Interviewer: One aspartate in a loop of this site has a cluster of antibody side chains gathered around it. It belongs to an O-acetyltransferase from Halobacteria, perhaps a single domain, and the binder is an antibody Fv, numbered sequentially along each chain.

The target: MTEDPRDRFDEWEQPEIRDGELTEYNWVVHKPEGLELAKYVDIGAFTVINAHAGILIESGVQIGPHCDIHSNSTIDGEEGPIVIRDGARIGSHTTILPNVEIGENALVGSHSLVCEDVPPGEFVTGVPATLKE

The starting binder: VH: EVQLQESGPSLVKPSQTLSLTCSVTGDSIKNSILSWIRKFPGNKLEYMGYIFNDEVTYYHPSLKSRISITRDTSKNQHYLQLSSVTTEDTATYYCANIRDPYWGEGTLVTVSA VL: DIVLTQSPATLSVTPGDSVSLSCRASQSVRYRVHWYQQKSHESPRLLIKYAKYLESGIPSRFSGSGSGTDFTLSINSVETEDFGMYFCQQKKDQILTFGGGTKLEIK

This is the structural model for those sequences.
């Protein structure tokens, strides 16, 4: 069996998601009715997904552990949908802010703060995340 | 191949509610963020809002008191309602998925007495 | 709202000419600008996303540049099918805004 994330899910089963409760894979979703989760998505443990303003995660996306993906920030009142396109890979300990689109096959380095869209196929990293030179 | 088609009345009287339907073929609307955009005479485009799903919608603040965007996934349609229209609402109305991007052909709606 | 100002409003050219269309934002949108073409009686067609990324199926004579507040759409050697309206659109905020358009017309 290959280690390709999509191959790990050749027999994909949609996870059971209850508001504010850890899934069987130890990640959590707030307002799961705002989450549109495609097949073959790999989400790491202890990642928190706040889908109040909508989050779309397309096929083959890989999200590392300990990420914060929030479409709504109650502290500053920012909100907007997050879209993570097919095949994007998000490193561990990454924060994705409201109204951000991560392009197809984009790569986000670990420990990044993503406050702007990432174009398709690009690599960003850092706080704030910027295109890698 | 995804296609979007707007339908509804071409003439609406002031103070009435404008109601438009967007019919989508070639893909399920469950997987899309669907928007309404209008083009005024003079070619100015205005983003009106979107529906992410039945629980999550966004409306431009200037329209928020008069606009409703809804959908019916069993018919693969989404809908625009704009109440209390005036002649300033005369425009070509488009439904679109601007993130993927697909636009309908647009439908001209004239508001006049 | 972020205001996008396009110039010129109208550009009259002969096929074969090369042209540049300008879009200026009222505040920085970094690279979150898209360019659309709209021919008469057609829906808008995406040409360029994120300032410089050519959409699949769009001829290579189209290119985009710029960042921050100043953006340019370039057409190298205009062809007869290129005449029509061109709009820029920003995606920094949920309130998406469009420029007023540039009409590219035959001289």
């Amino acid at each position: 069996m290959t280690e390709d994330p999509r191959d790990r899910f050749d027999e994909w089963e949609q996870p059971e998601i209850r508001d504010g409760e850890l899934t069987e894979y130890n990640w959590v979703v707030h307002k799961p009715e705002g989450l549109e989760l495609a097949k073959y998505v790999d989400i790491g443990a202890f990642t928190v997904i706040n889908a109040h303003a909508g989050i779309l995660i397309e096929s083959g996306v890989q999200i590392g552990p300990h990420c914060d993906i929030h479409s709504n920030s109650t502290i500053d009142g920012e909100e907007g949908p997050i879209v993570i396109r097919d095949g994007a890979r998000i490193g561990s300990h990454t924060t994705i802010l409201p109204n951000v689109e991560i392009g197809e096959n984009a790569l986000v380095g670990s420990h990044s703060l993503v406050c702007e869209d990432v174009p398709p196929g690009e690599f960003v990293t850092g706080v704030p995340a910027t295109l890698k030179e | 191949e995804v296609q979007l088609q707007e339908s509804g009345p071409s003439l609406v009287k002031p103070s009435q509610t404008l109601s438009l339907t967007c019919s989508v073929t070639g893909d399920s609307i469950k997987n899309s963020i669907l928007s309404w955009i209008r083009k005024f005479p003079g070619n100015k485009l205005e983003y009106m809002g979107y529906i992410f799903n039945d629980e999550v919608t966004y409306y431009h603040p200037s329209l928020k008191s008069r606009i409703s965007i809804t959908r019916d996934t069993s018919k693969n349609q989404h809908y625009l309602q704009l109440s209390s229209v005036t002649t300033e609402d005369t425009a070509t109305y488009y439904c679109a998925n601007i993130r993927d991007p697909y636009w309908g052909e647009g439908t001209l709606v004239t508001v006049s007495a | 709202d972020i205001v996008l100002t396009q110039s010129p409003a109208t550009l009259s050219v002969t096929p074969g000419d090369s042209v540049s269309l300008s879009c200026r934002a009222s505040q920085s949108v970094r690279y979150r600008v898209h360019w659309y073409q709209q021919k008469s009686h057609e829906s808008p067609r995406l040409l360029i996303k994120y300032a410089k990324y050519l959409e699949s199926g769009i001829p290579s004579r189209f290119s985009g540049s710029g960042s921050g507040t100043d953006f340019t759409l370039s057409i190298n050697s205009v062809e007869t099918e290129d005449f029509g309206m061109y709009f820029c659109q920003q995606k920094k905020d949920q309130i998406l805004t469009f420029g007023g358009g540039t009409k590219l017309e035959i001289k």

How do they meet?

Designer: Every structure here is a model, and every verdict on binding is calculated from it, not measured. That aspartate is D117, in an acidic stretch with E116 that VL meets with arginines, a lysine and tyrosines. VH F52 lies across the target's E36, G54, I55 and L56, while VH I33 and Y50 rest on its P81. Each round modifies the incumbent, the best design so far.

Interviewer: After VH F52A and VH R99Q, how well does it bind?

Designer: Far less well, the prediction says. No reliable pose emerges. Alanine lacks the ring that covers the target's G54 to L56 stretch, a plausible cause, but R99, whose backbone hydrogen-bonds to the target's R85, changes too.

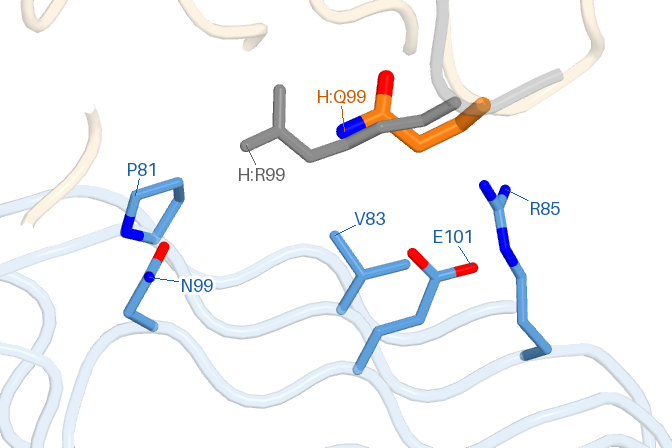
VH R99Q, overlaid on the incumbent's pose near P81, V83, R85 and E101, with the old side chain gray, the new one orange and target residues blue. Only one of the repeated predictions is pictured each time, with dashes for its possible hydrogen bonds; the text goes by what most predictions agree on, which may be fewer bonds.

Interviewer: Does VL K92M weaken or strengthen the grip?

Designer: Neither, as modelled. The lysine's backbone hydrogen-bonds to the target's N99, whereas methionine only grazes that residue. The bond seems dispensable, but with no gain, K92 stays.

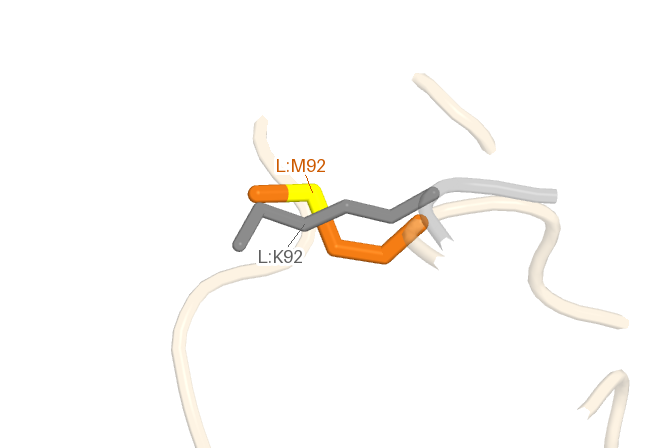
VL K92M, with no target residue near enough to draw.

Interviewer: Would VH K30H hurt?

Designer: No, predicted binding holds steady. Lysine and histidine both just brush the target's E36, so there is probably little at stake. The incumbent stands.

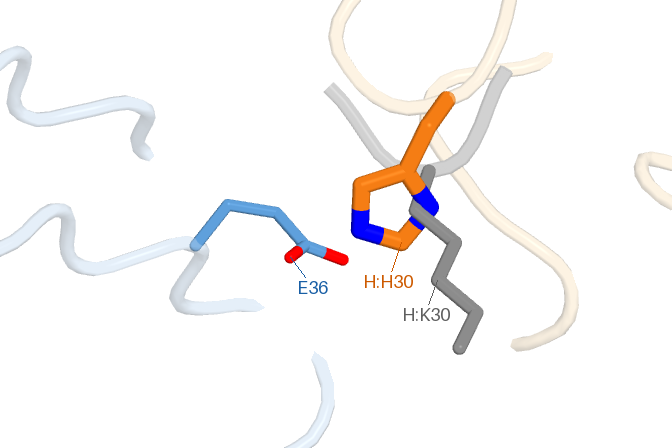
VH K30H beside the target's E36.

Interviewer: Would VH I33L with VH F52H be a gain or a loss?

Designer: A large computed loss, with no dependable pose. Leucine branches differently from the isoleucine on the target's P81, and histidine is smaller and more polar than phenylalanine. Either could spoil the fit.

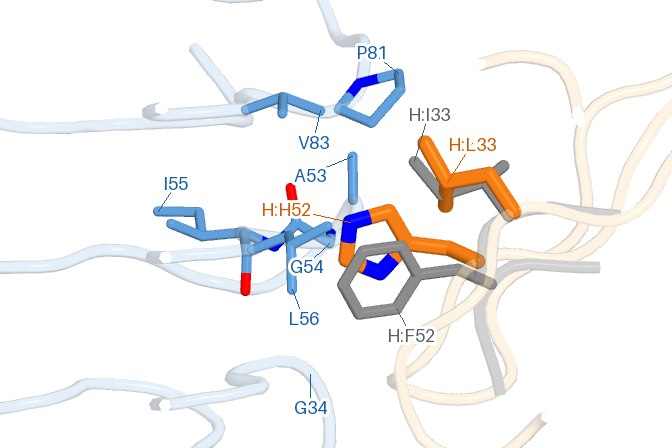
VH F52H and I33L, overlaid on the incumbent's pose near the target's G54, I55, L56 and P81.

Interviewer: Tell me plainly whether VH V56Y helps or harms.

Designer: Neither, in the model. Tyrosine keeps valine's contact with the target's A53 and adds a hydrogen bond to E79. Among other shifts, though, VH F52 slips off E36 and L56, so gains and losses may cancel. Valine stays.

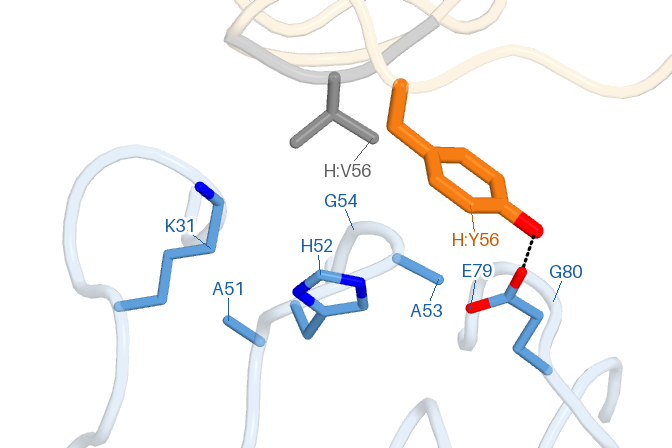
VH V56Y with the target's H52, A53 and E79.

Interviewer: Does VH R99M with VL R32Y gain or lose affinity?

Designer: It loses predicted affinity. Methionine settles against the target's P81 and V83, but the backbone bond to R85 goes. Tyrosine hydrogen-bonds to E116 while giving up arginine's D117 contacts and its bond to the N99 backbone. I can't divide the blame.

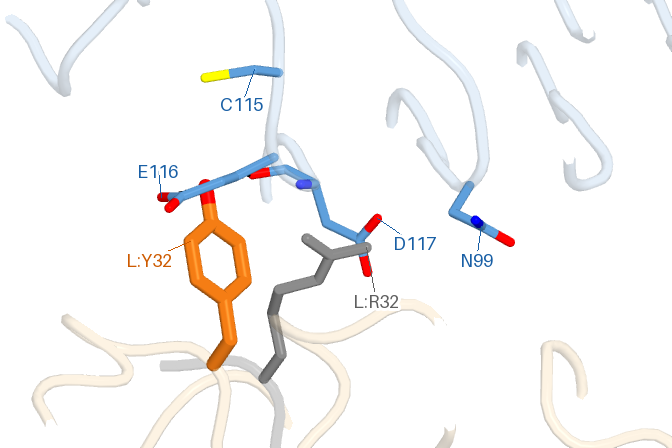
VL R32Y near the target's N99, E116 and D117.

Interviewer: How does it bind after VH N53Q and VL Y31I?

Designer: Probably far worse, and the model finds no convincing pose. N53 hydrogen-bonds to the target's E36 and the E33 backbone, which a longer amide may overshoot. Y31 lies against D117 and P119 and bonds to the D117 backbone, and isoleucine has neither its ring nor its hydroxyl. Either replacement could be responsible.

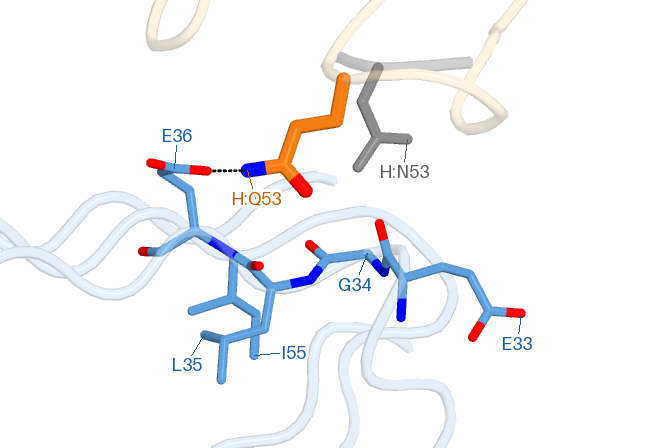
VH N53Q near the target's E33, G34 and E36.

Interviewer: Do VH F52I and VL R30K strengthen the grip or weaken it?

Designer: They are expected to weaken it. Lysine preserves arginine's salt bridge to the target's E116. Isoleucine, however, reaches only G54 of the patch that phenylalanine covers, and neighbouring VH N53 loses its bond to E36. That makes F52I the likelier culprit, though it isn't tested alone.

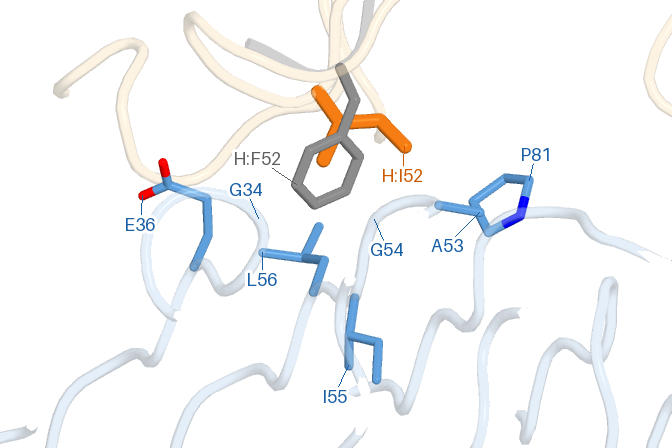
VH F52I with the target's E36, G54, I55 and L56.

Interviewer: Would VL R30Y hurt the grip?

Designer: No, it should hold about level. The salt bridge to the target's E116 disappears and tyrosine finds no lasting contact, which suggests the bridge is worth little. The starting design remains the incumbent.

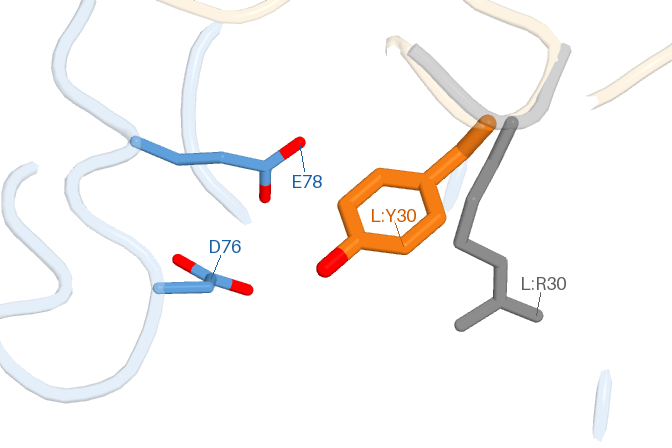
VL R30Y, with the old binder overlaid on the new pose, near the target's D76 and E78.

Interviewer: Is VL R32K a gain or a loss?

Designer: Neither, by the prediction, so it isn't adopted. Lysine still lies against the target's E116 and D117, without arginine's D117 salt bridge or its bond to the N99 backbone. Those polar links appear to be optional.

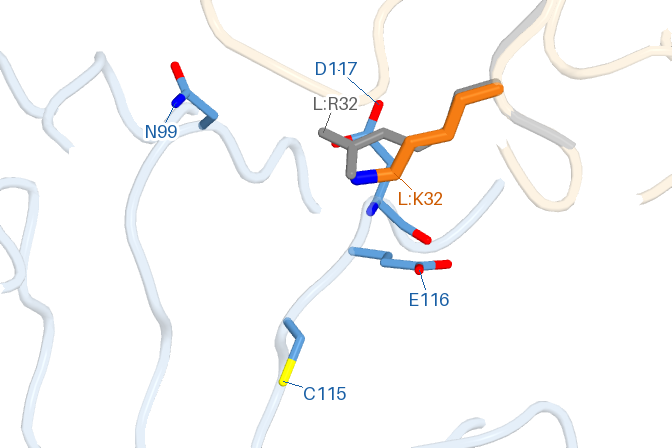
VL R32K near the target's N99, E116 and D117.

Interviewer: Does VL Q94G help or harm?

Designer: It harms modelled binding. Glutamine rests on the target's G80, while glycine hardly reaches N99. Farther away, VH N53 loses its bond to E36 and VH D100 its salt bridge to R85. Removing the side chain may loosen the loop and shift the whole fit.

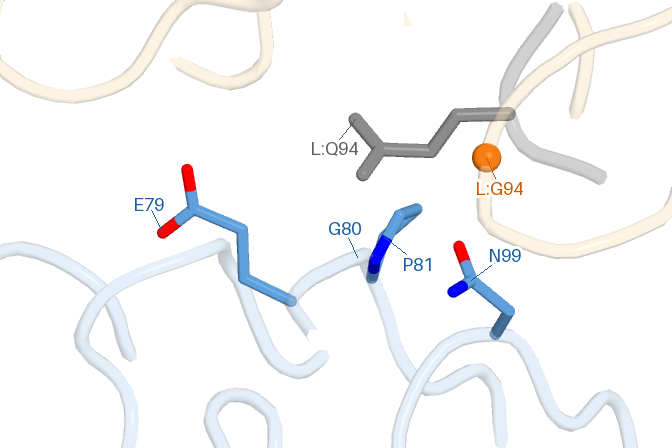
VL Q94G near the target's G80, P81 and N99.

Interviewer: Does affinity rise or fall with VL D93Q and VL Q94V?

Designer: Predicted affinity rises, and this becomes the incumbent. Position 93 only skims the target's N99 before and after, but sheds a negative charge near an acidic surface. Valine packs against N99 where glutamine meets G80, and VL R32 gains a salt bridge to E116. Either replacement could be the useful one.

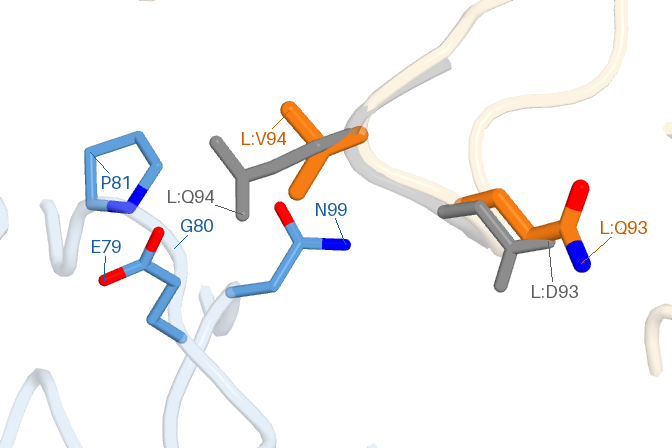
VL Q94V and D93Q near the target's G80, P81 and N99.

Interviewer: Building on that, how well does it bind after VL R32L?

Designer: Probably better, so leucine is carried forward. Arginine's salt bridges to the target's E116 and D117 go, as does its bond to the N99 backbone, and leucine simply packs on D117. VL K91 now takes up that backbone bond and presses against D117 too. I infer that a compact side chain keeps the useful packing and leaves the lysine room.

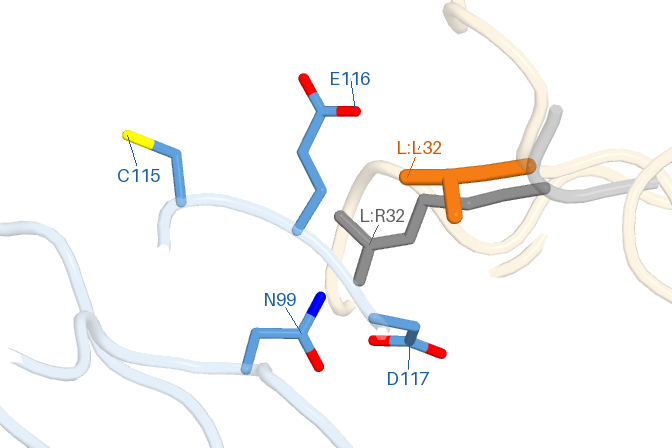
VL R32L near the target's N99, E116 and D117.

Interviewer: Do VH F52A and VL L32F weaken or strengthen the grip?

Designer: They weaken it greatly in the prediction, leaving no trustworthy pose. Alanine again removes the ring from the target's G54 to L56 patch. Phenylalanine might also be too bulky for leucine's place on D117, but this pairing can't show that.

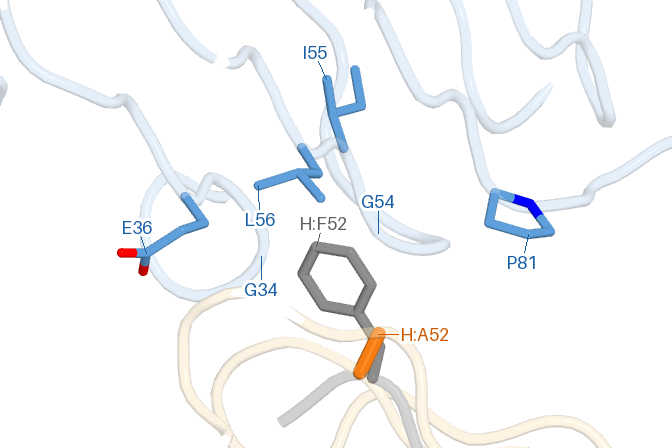
VH F52A with the target's E36, G54, I55 and L56.

Interviewer: Would VL R30H hurt?

Designer: No, computed binding stays about the same, and the incumbent stands. Histidine remains against the target's E116, with a hydrogen bond in place of the salt bridge. Again the charge seems unnecessary.

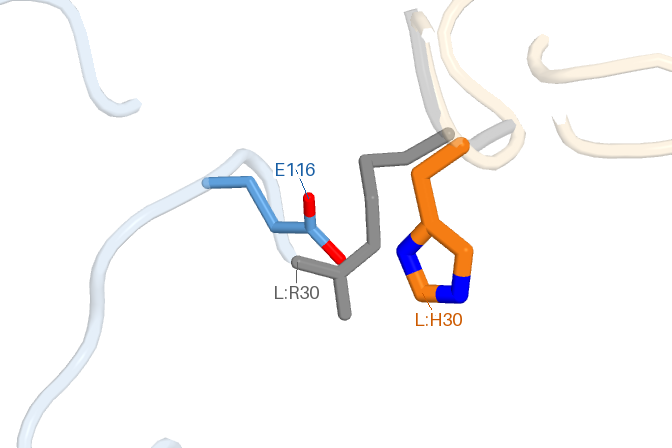
VL R30H beside the target's E116.

Interviewer: Would VH R99Y with VL R30S be a gain or a loss?

Designer: A predicted gain, and both are kept. Tyrosine retains the backbone bond to the target's R85 and adds packing on V83 and E101. Serine trades the E116 salt bridge for a hydrogen bond. VL Y50 and K91 gain polar links to E101, though K91 gives up its N99 bond and its packing on D117. Since position 30 looks tolerant, I suspect the tyrosine, but neither replacement is isolated.

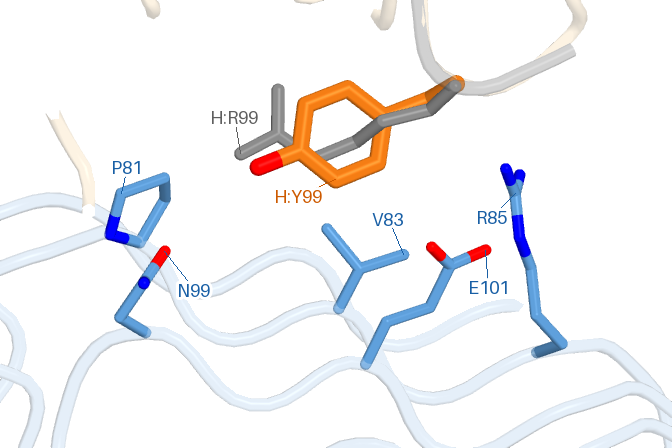
VH R99Y with the target's V83, R85 and E101.

Interviewer: Which design comes out best overall?

Designer: That one, carrying VH R99Y and VL R30S, R32L, D93Q and Q94V. It is predicted to bind far better than the start, with a confidently modelled interface.

Its sequence: VH: EVQLQESGPSLVKPSQTLSLTCSVTGDSIKNSILSWIRKFPGNKLEYMGYIFNDEVTYYHPSLKSRISITRDTSKNQHYLQLSSVTTEDTATYYCANIYDPYWGEGTLVTVSA VL: DIVLTQSPATLSVTPGDSVSLSCRASQSVSYLVHWYQQKSHESPRLLIKYAKYLESGIPSRFSGSGSGTDFTLSINSVETEDFGMYFCQQKKQVILTFGGGTKLEIK

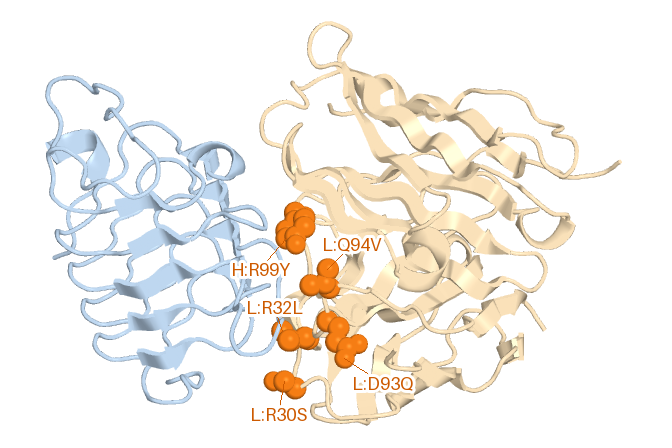
The final complex, with the target pale blue, the binder pale orange and the side chains that differ from the start as orange spheres.

Interviewer: So what does this target want from a binder?

Designer: On VH, the predictions favor phenylalanine at 52 over the target's G54 to L56 patch. Every variant that replaces it fares worse, though each carries a second replacement. The best design also keeps N53 bonded to E33 and E36, I33 and Y50 on P81, and D100 paired with R85, and it sets a tyrosine at 99 against V83 and E101.

On VL, they favor tyrosines at 31, 50 and 53 along the target's D117 to E122 loop, K91 bridging E101 and D117, leucine at 32, and glutamine at 93 paired with valine at 94. Position 30 accepts varied side chains.

They argue against shrinking VH F52, putting glycine at VL 94, or changing VH N53 and VL Y31 together. And avoid assuming that every acidic residue needs a positive partner: the best model gives up both VL arginines facing E116 and D117, and relies there on packing, hydrogen bonds and a well-placed lysine.